# Designing a nanobody against ribosomal protein L18

The target is 50S ribosomal protein L18 from Mesangiospermae.

Target sequence: MSLAKRYVLRLFISLKYVTANVVDRQSGRVVVTASSVEKPLRDGLECGRTCNAKAAAAVGEVLAMRIKVDGLAREPIHAAAAKEIEKKGFKNRTKVWAILNALRNHGVNLHIDDDGDHRPHV

Starting nanobody, numbered sequentially rather than by an antibody scheme: QVQLVQSGGGLVQAGGSLRLSCAASVRISSIFAMGWYRQAPGKQRELVADILRRGKGAYADSGKGRFTISRDNAKNTVYLQMNRLKPEDTAVYYCHAFFSSPSLGEAWGQGTQVTVSS

In silico complex, binder last:
């Protein structure tokens, strides 16, 4: 039996950089990555900023292309979007949305995890 | 084909209030998140507030303490209550929905103008 959520999206958003990784939980390795500070993405950033919403969208678009090239186009990729959004603070929510929208618009099979994890306090 | 139909908005004096509405053509409980963006002339579209299906509203600094986002699942509607409006709040406001299902994607409302005069 394979893992129910084999491929997971992990986002790293700082004041200067945006990086998105696909992690294969079966191997524990990052199998696809894209970052706003890579030369191909930097050359396309007209505002000169590598951490704004345009940079985040570009990261998502490049990640989607690389997912397809690596043969993962039809594989479910799971995102704990509620955790990412709430953890990263409001200033970064636009960037998270930009990445998720770009992945979906470019055909990635992106599954948004339900945030209904109910845990009794006892 | 999810549709988001916006209502509310218009012209108001500084210090006034407006309530924007966004009605969805599907059950709002199937929507992972809804939010409001705004775009002033010559500026980038910016997130003003959002609300996750099971979360509280969250707000940009520009509207914190003045704006309230809420959802009414029975009416399939999300609201943005805007109090103590300032001329800087003048913009076209857009409702946005992001769905849990990959087949549904996202949806945007048609936009509504909010104009705050001094």
């Amino acid at each position: 039996m394979s893992l129910a959520k084999r491929y997971v999206l992990r986002l790293f958003i700082s004041l200067k950089y945006v990086t998105a990784n696909v992690v294969d939980r079966q191997s524990g390795r990052v199998v696809v990555t894209a970052s706003s500070v890579e030369k191909p993405l930097r050359d396309g950033l007209e505002c000169g900023r590598t951490c704004n919403a345009k940079a985040a969208a570009a990261v998502g678009e490049v990640l989607a292309m690389r997912i397809k090239v690596d043969g993962l186009a039809r594989e479910p990729i799971h995102a704990a979007a509620a955790k990412e959004i709430e953890k990263k603070g409001f200033k970064n929510r636009t960037k998270v949305w930009a990445i998720l929208n770009a992945l979906r618009n470019h055909g990635v099979n992106l599954h948004i995890d339900d945030d209904g994890d109910h845990r009794p306090h006892v | 084909q999810v549709q988001l139909v916006q209502s509310g908005g218009g012209l108001v004096q500084a210090g006034g209030s407006l309530r924007l509405s966004c009605a969805a053509s599907v059950r709002i409980s199937s929507i992972f998140a809804m939010g409001w963006y705004r775009q002033a002339p010559g500026k980038q579209r910016e997130l003003v507030a959002d609300i996750l299906r099971r979360g509280k509203g969250a707000y940009a600094d520009s509207g914190k303490g003045r704006f309230t986002i809420s959802r009414d699942n029975a009416k399939n509607t999300v609201y943005l209550q805007m109090n103590r409006l300032k001329p800087e709040d003048t913009a076209v406001y857009y409702c946005h929905a992001f769905f849990s299902s990959p087949s549904l994607g996202e949806a945007w409302g048609q936009g509504t103008q909010v104009t705050v005069s001094s």

None of these binders has been made or tested; all structures and binding effects are computed.

## 1. Candidate F99Y

F99Y is predicted to be indistinguishable from the parent sequence, here the starting nanobody. Binder residue 99, in CDR3, hydrogen-bonds to target Arg104 through its backbone, which tyrosine does just as phenylalanine does. The added hydroxyl finds no partner on the target, and the replacement is dropped.

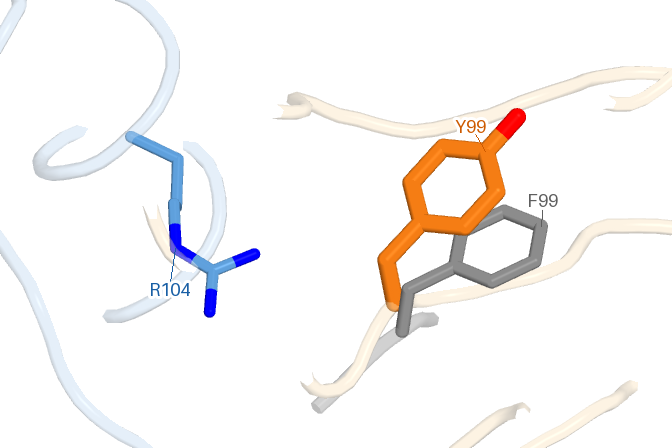
F99Y beside target Arg104, with the old side chain in gray, the new one in orange and target residues in blue. In every panel, a dashed line is a polar contact in that particular model; a bond that most other predictions lack is treated as absent in the text.

## 2. Candidate F32N

With F32N installed, the nanobody is expected to be a far inferior binder. In CDR1, Phe32 rests against target Ala81, Ala82, Trp97 and Ile112. Small, polar asparagine is a poor match for this hydrophobic patch, which probably explains why no reliable binding arrangement emerges. Phe32 stays.

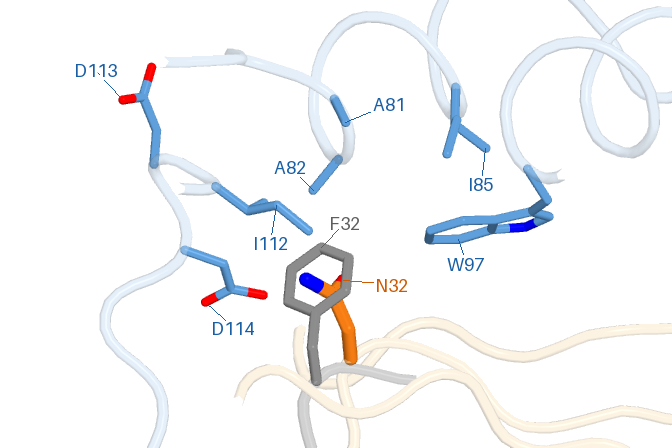
F32N with target Ala81, Ala82, Ile85, Trp97 and Ile112.

## 3. Candidate F98R

Modelling F98R suggests essentially unchanged binding. The CDR3 ring of Phe98 lies against target Trp97, Leu100, Asn101, Arg104 and Ile112. Arginine keeps only the Trp97 packing but hydrogen-bonds to Asn101, while binder Glu106 loses its hold on that residue. The new bond may offset the lost packing, but Phe98 is retained.

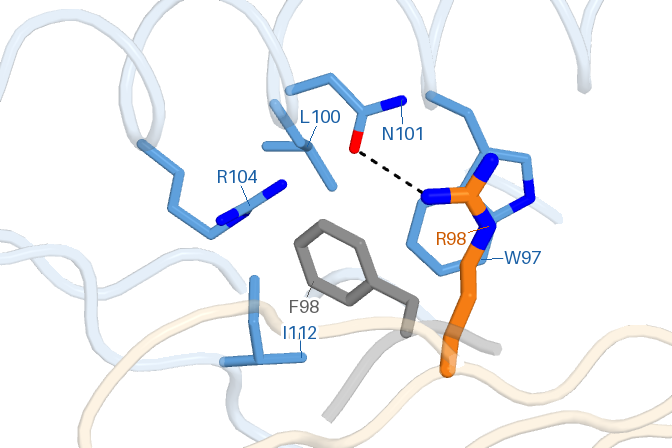
F98R among target Trp97, Leu100, Asn101, Arg104 and Ile112.

## 4. Candidate F99G

F99G makes the nanobody bind far better in the prediction. The backbone bond to target Arg104 survives removal of the ring. Binder Ser100 gains a backbone-to-backbone hydrogen bond with target Ile112, and binder Phe32 and Leu52 reach target Ile85, although binder Glu106 loses its bond to target Asn101. Glycine plausibly lets CDR3 settle more favorably. This becomes the parent sequence.

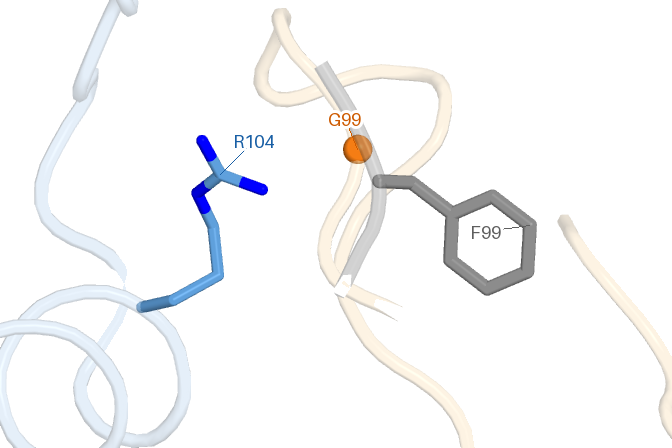
F99G beside target Arg104.

## 5. Candidate A33Y/H96N/E106L

When it comes to A33Y/H96N/E106L, predicted binding gets much worse. Tyr33 in CDR1 hydrogen-bonds to target Trp97, but binder Asp50 loses its own bond there. In CDR3, Asn96 lacks the histidine's bond to target Asn101, and Leu106 cannot reproduce the glutamate's bond to target Asn105. Binder Leu52 also leaves target Ile85 and Glu86. The blame cannot be divided, and none is kept.

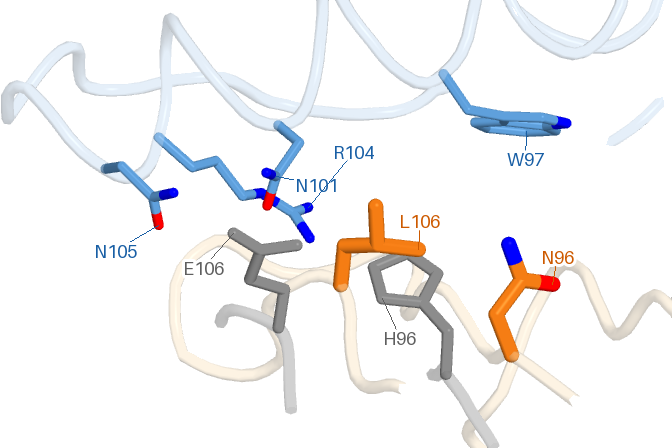
E106L and H96N near target Trp97, Asn101, Arg104 and Asn105.

## 6. Candidate G99L

G99L is predicted to bind more loosely than the parent sequence. Leucine keeps the backbone bond to target Arg104, and binder Leu52 gains contact with target Trp97, but binder Gly105 loses its own bond to Arg104. In this sequence, a side chain at 99 may disturb the rest of the loop. Glycine stays.

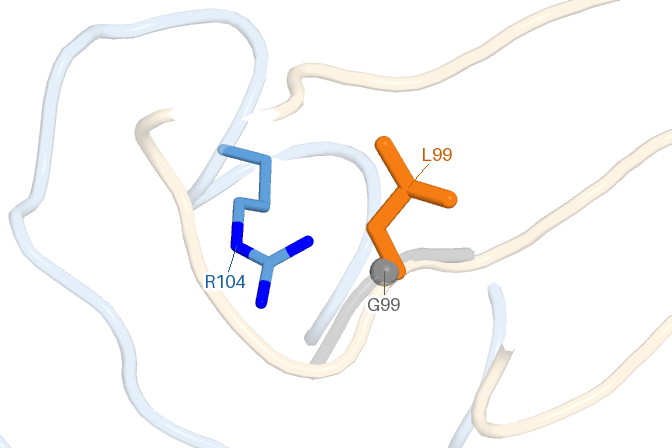
G99L beside target Arg104.

## 7. Candidate G105L

With G105L installed, the model expects an inferior binder. The backbone of Gly105 in CDR3 bonds to target Arg104, whereas leucine makes no lasting contact. The binder also loses the links from Phe32 to target Ile85, Asp50 to target Trp97 and Ser100 to target Ile112. Such scattered losses suggest a shift in how it sits, and the replacement is discarded.

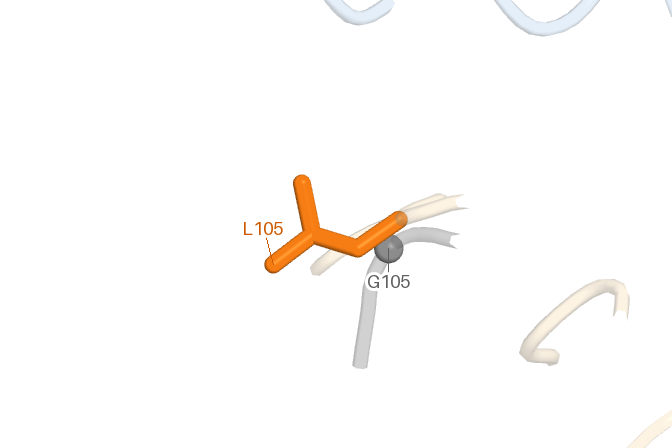
G105L with the two binders superimposed and no target residue near enough to draw.

## 8. Candidate R53K/R54Y/G105Y

Modelling R53K/R54Y/G105Y suggests poorer binding. In CDR2, Lys53 fails to keep the arginine's salt bridge to target Asp114 despite having the same charge, and Tyr54 leans on target His118. Tyr105 only grazes target Arg104 and Asn105, without glycine's backbone bond. New framework contacts with target Arg93 and Thr94 apparently do not compensate, so the parent sequence stands.

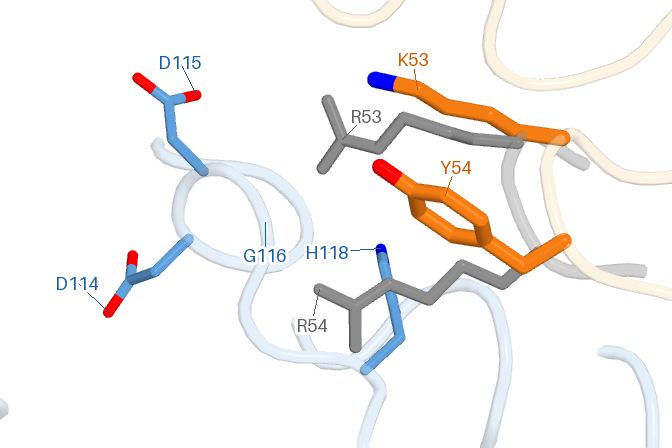
R54Y and R53K near target Asp114, Asp115, Gly116 and His118.

## 9. Candidate F32Y/D50N/G99I

F32Y/D50N/G99I makes predicted binding far worse, and the binder cannot be placed reliably. Tyr32 would bring a hydroxyl to the hydrophobic patch, Asn50 in CDR2 lacks the charge for aspartate's salt bridge to target Arg93, and Ile99 would constrain the CDR3 backbone. Any of these could contribute, and none is carried forward.

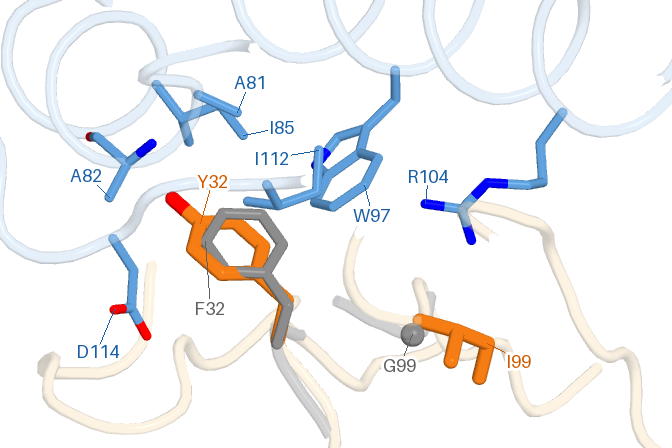
F32Y and G99I, superimposed on the parent complex, with target Ala81, Ala82, Ile85, Trp97, Arg104 and Ile112.

## 10. Candidate E106T

As for E106T, computed binding gets better. Binder Glu106 lies against target Asn101 and hydrogen-bonds to target Asn105, while the shorter threonine only brushes Asn101 and Arg104. Local contacts therefore do not explain the gain, though in CDR2 Arg54 recovers a salt bridge with target Asp114. The parent sequence now carries Gly99 and Thr106.

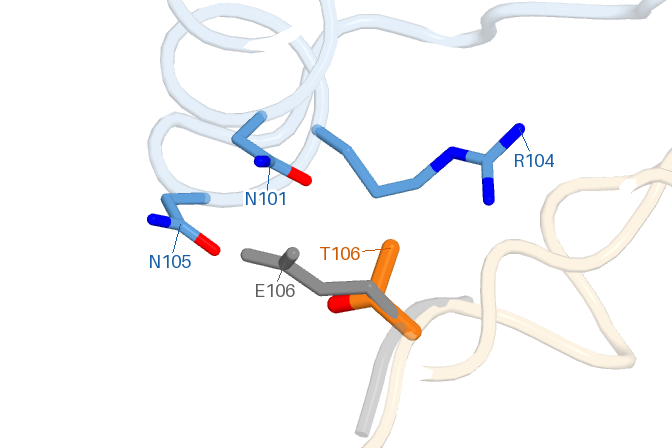
E106T near target Asn101, Arg104 and Asn105.

## 11. Candidate R54H/S101L/P102L

R54H/S101L/P102L is expected to be a looser binder than the parent sequence. Binder His54, likely uncharged, gives up the salt bridge to target Asp114. In CDR3, Leu101 gains a backbone bond to target Arg104, but Leu102 covers only target Asn109, where proline also covers Leu110 and His111. Packing against target Ile85 is lost too, and the set is dropped.

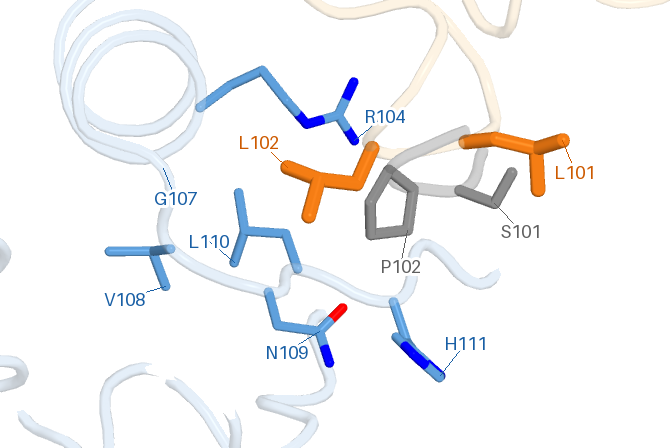
P102L and S101L near target Arg104, Asn109, Leu110 and His111.

## 12. Candidate G99L

With G99L installed alongside Thr106, the prediction is an equivalent binder. The backbone bond to target Arg104 persists, and Thr106 gains a bond to target Asn105. The binder loses the links from His96 to target Asn101, Phe98 to target Leu110 and Ser100 to target Ile112. Since this replacement is unfavorable with Glu106, its cost seems to depend on the rest of CDR3. Gly99 remains.

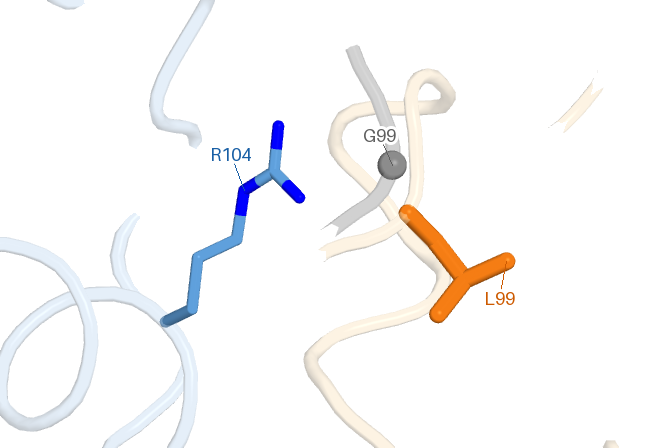
G99L beside target Arg104.

## 13. Candidate D50W/L52E/G105D

Modelling D50W/L52E/G105D suggests far poorer binding, in a different orientation. In the parent's CDR2, Asp50 bonds to target Arg93 and Trp97, and Leu52 lies against target Ala82, Ile85 and Glu86. Now Trp50 meets target Met65, Glu52 pairs with target Arg66 uncomfortably near target Glu38, and binder Asp105 has no stable partner. The new side chains probably cannot fit the original site and are discarded.

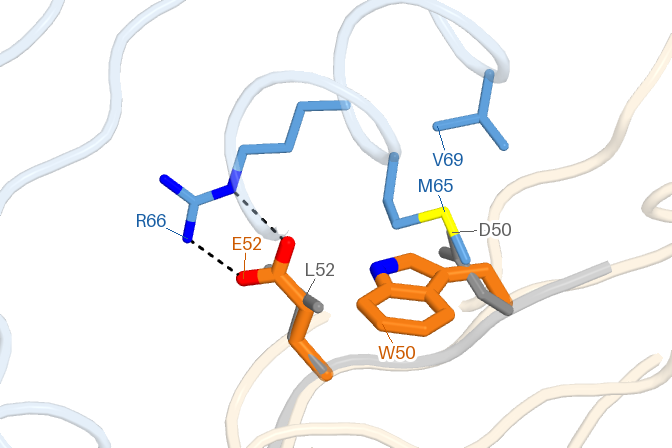
L52E and D50W, with the two binders superimposed, near target Met65, Arg66 and Val69.

## 14. Candidate R54K/G99L/T106E

R54K/G99L/T106E makes the modelled interaction much weaker. Binder Lys54 does not sustain the salt bridge to target Asp114, and Leu99 keeps its backbone bond to target Arg104. Binder Glu106 hydrogen-bonds to target Asn101 and Asn105, yet recreates the unfavorable Leu99 and Glu106 pairing of candidate 6, so lysine cannot be singled out. Nothing is kept.

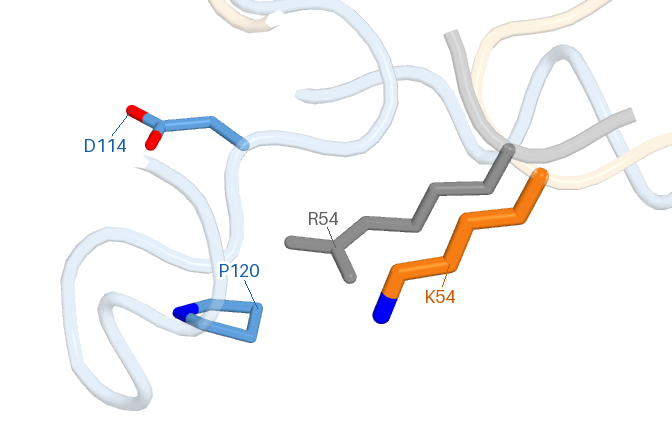
R54K near target Asp114 and Pro120.

## 15. Candidate L104Q

When it comes to L104Q, predicted binding stays about where it is. Neither leucine nor glutamine at this CDR3 position touches the target consistently, which probably explains why the change in polarity matters so little. Binder Leu104 stays.

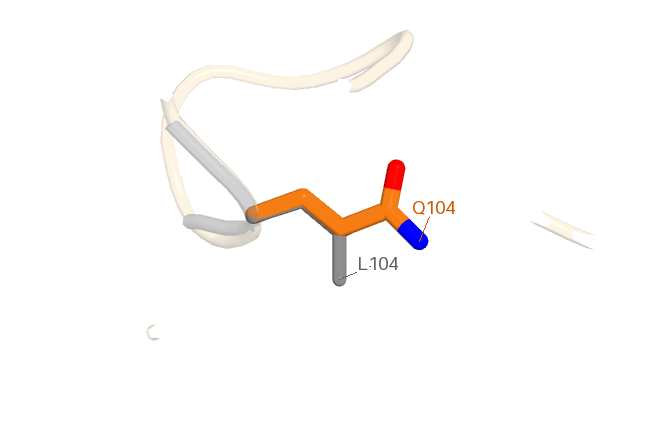
L104Q, with no target residue near enough to draw.

## 16. Candidate G99F/L104Q/T106E

G99F/L104Q/T106E is predicted to be far looser than the parent sequence. Binder Phe99 keeps the backbone bond to target Arg104, Glu106 bonds to target Asn101 and Asn105, and Gln104 remains unengaged. This is simply the starting nanobody plus L104Q, so the loss most likely reflects undoing both earlier gains. The candidate is set aside.

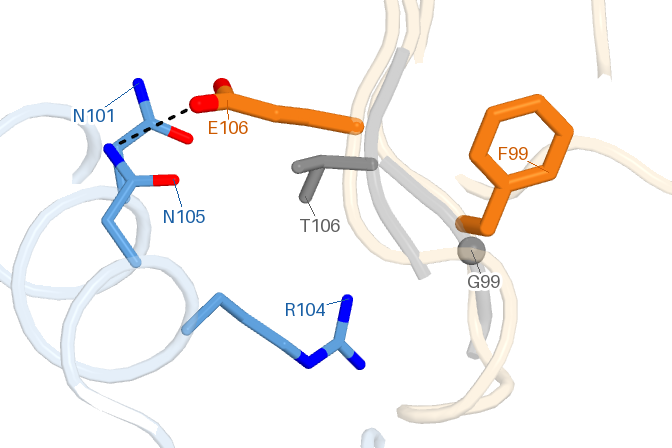
T106E and G99F near target Asn101, Arg104 and Asn105.

## 17. Candidate R54T/A58S/S101R

With R54T/A58S/S101R installed, an inferior binder is expected. Binder Thr54 cannot form the salt bridge to target Asp114. Ser58 in CDR2 hydrogen-bonds to target Arg93 but gives up alanine's contact with target Phe90, and binder Arg101 merely skims target Arg104 and Leu110. The lost charge pair and hydrophobic contact may both matter, and none is adopted.

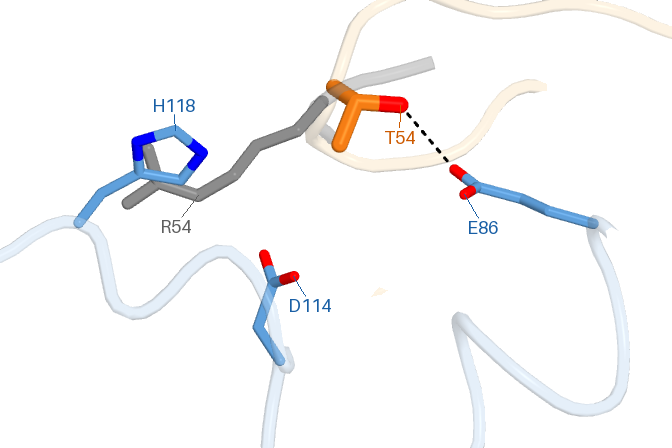
R54T near target Glu86, Asp114 and His118.

## 18. Candidate Y59F/S101T/G105N

Modelling Y59F/S101T/G105N suggests little change in binding. Phe59 in CDR2, like tyrosine, is only marginally in contact with target Phe90. Binder Thr101 settles against target His111, and binder Asn105 preserves the backbone bond to target Arg104, so glycine is not required for it. The parent sequence is unchanged.

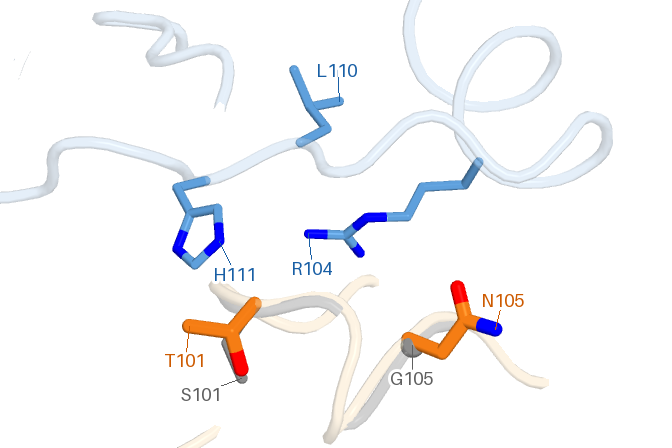
S101T and G105N near target Arg104, Leu110 and His111.

## 19. Candidate G55K/G99L/G105P

G55K/G99L/G105P makes the nanobody bind better in the prediction. In CDR2, where Gly55 hardly reaches target Glu86, lysine lies against it and forms a salt bridge. Binder Leu99 keeps its backbone bond to target Arg104; Pro105 loses its own, but neighboring Thr106 now engages target Asn101 and Asn105. The bonds from binder Arg53 to target Asp114 and binder Ser100 to target Ile112 disappear.

G99L alone is neutral in this parent, which points to Lys55, Pro105 or the combination as the source of the gain. All three are carried forward.

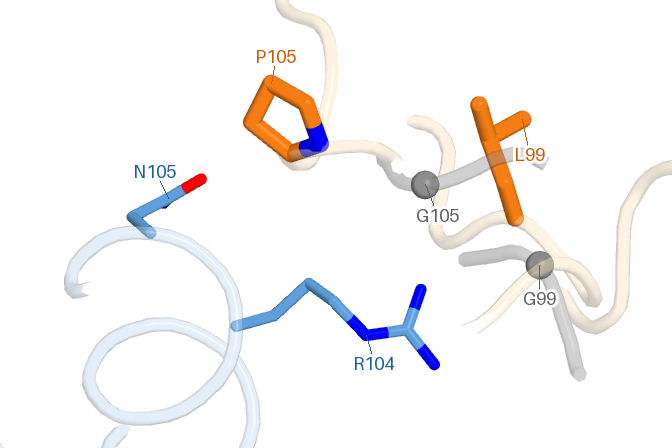
G99L and G105P near target Arg104 and Asn105.

## What this target wants from a binder

Candidate 19 is the best design overall. It differs from the start by G55K/F99L/G105P/E106T and is predicted to bind far better, with a confidently modelled interface.

Final sequence: QVQLVQSGGGLVQAGGSLRLSCAASVRISSIFAMGWYRQAPGKQRELVADILRRKKGAYADSGKGRFTISRDNAKNTVYLQMNRLKPEDTAVYYCHAFLSSPSLPTAWGQGTQVTVSS

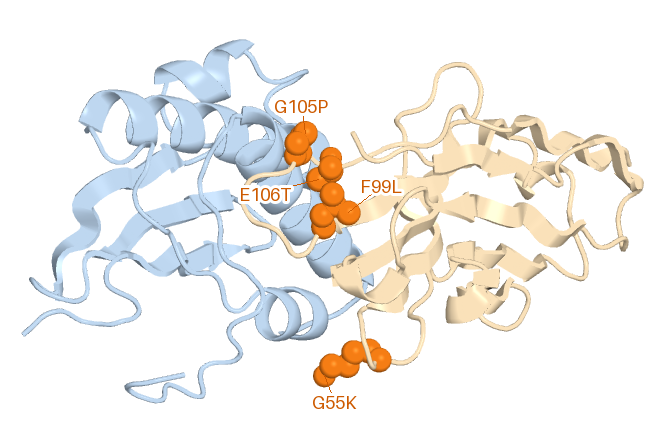
The whole final complex, with the target in pale blue, the binder in pale orange and side chains that differ from the start as orange spheres.

The predictions favor hydrophobic cover for the target's helical face around Trp97. Binder Phe32 has the clearest support, meeting target Ala81, Ala82, Ile85, Trp97 and Ile112. Binder Leu52 and Phe98 extend that cover, although 98 tolerates arginine, and binder Leu47, Ala58 and Ala60 surround target Phe90.

Around this core, the favored design places complementary polar groups: binder Asp50 against target Arg93 and Trp97, binder Lys55 against target Glu86, and binder His96 against target Asn101. None of these is tested alone. Binder Arg54 is worth keeping with similar caution: every candidate replacing it fares worse, but always with other changes, and its salt bridge is absent from the final interface.

In CDR3, target Arg104 is held by backbone bonds, so loop shape seems to matter most. The predictions favor threonine over glutamate at binder position 106 and, with that threonine, glycine or leucine at 99. Position 105 accepts asparagine or proline in the combinations tried. The predictions disfavor a small polar residue at 32, leucine at 105, and an aromatic ring or leucine at 99 together with Glu106.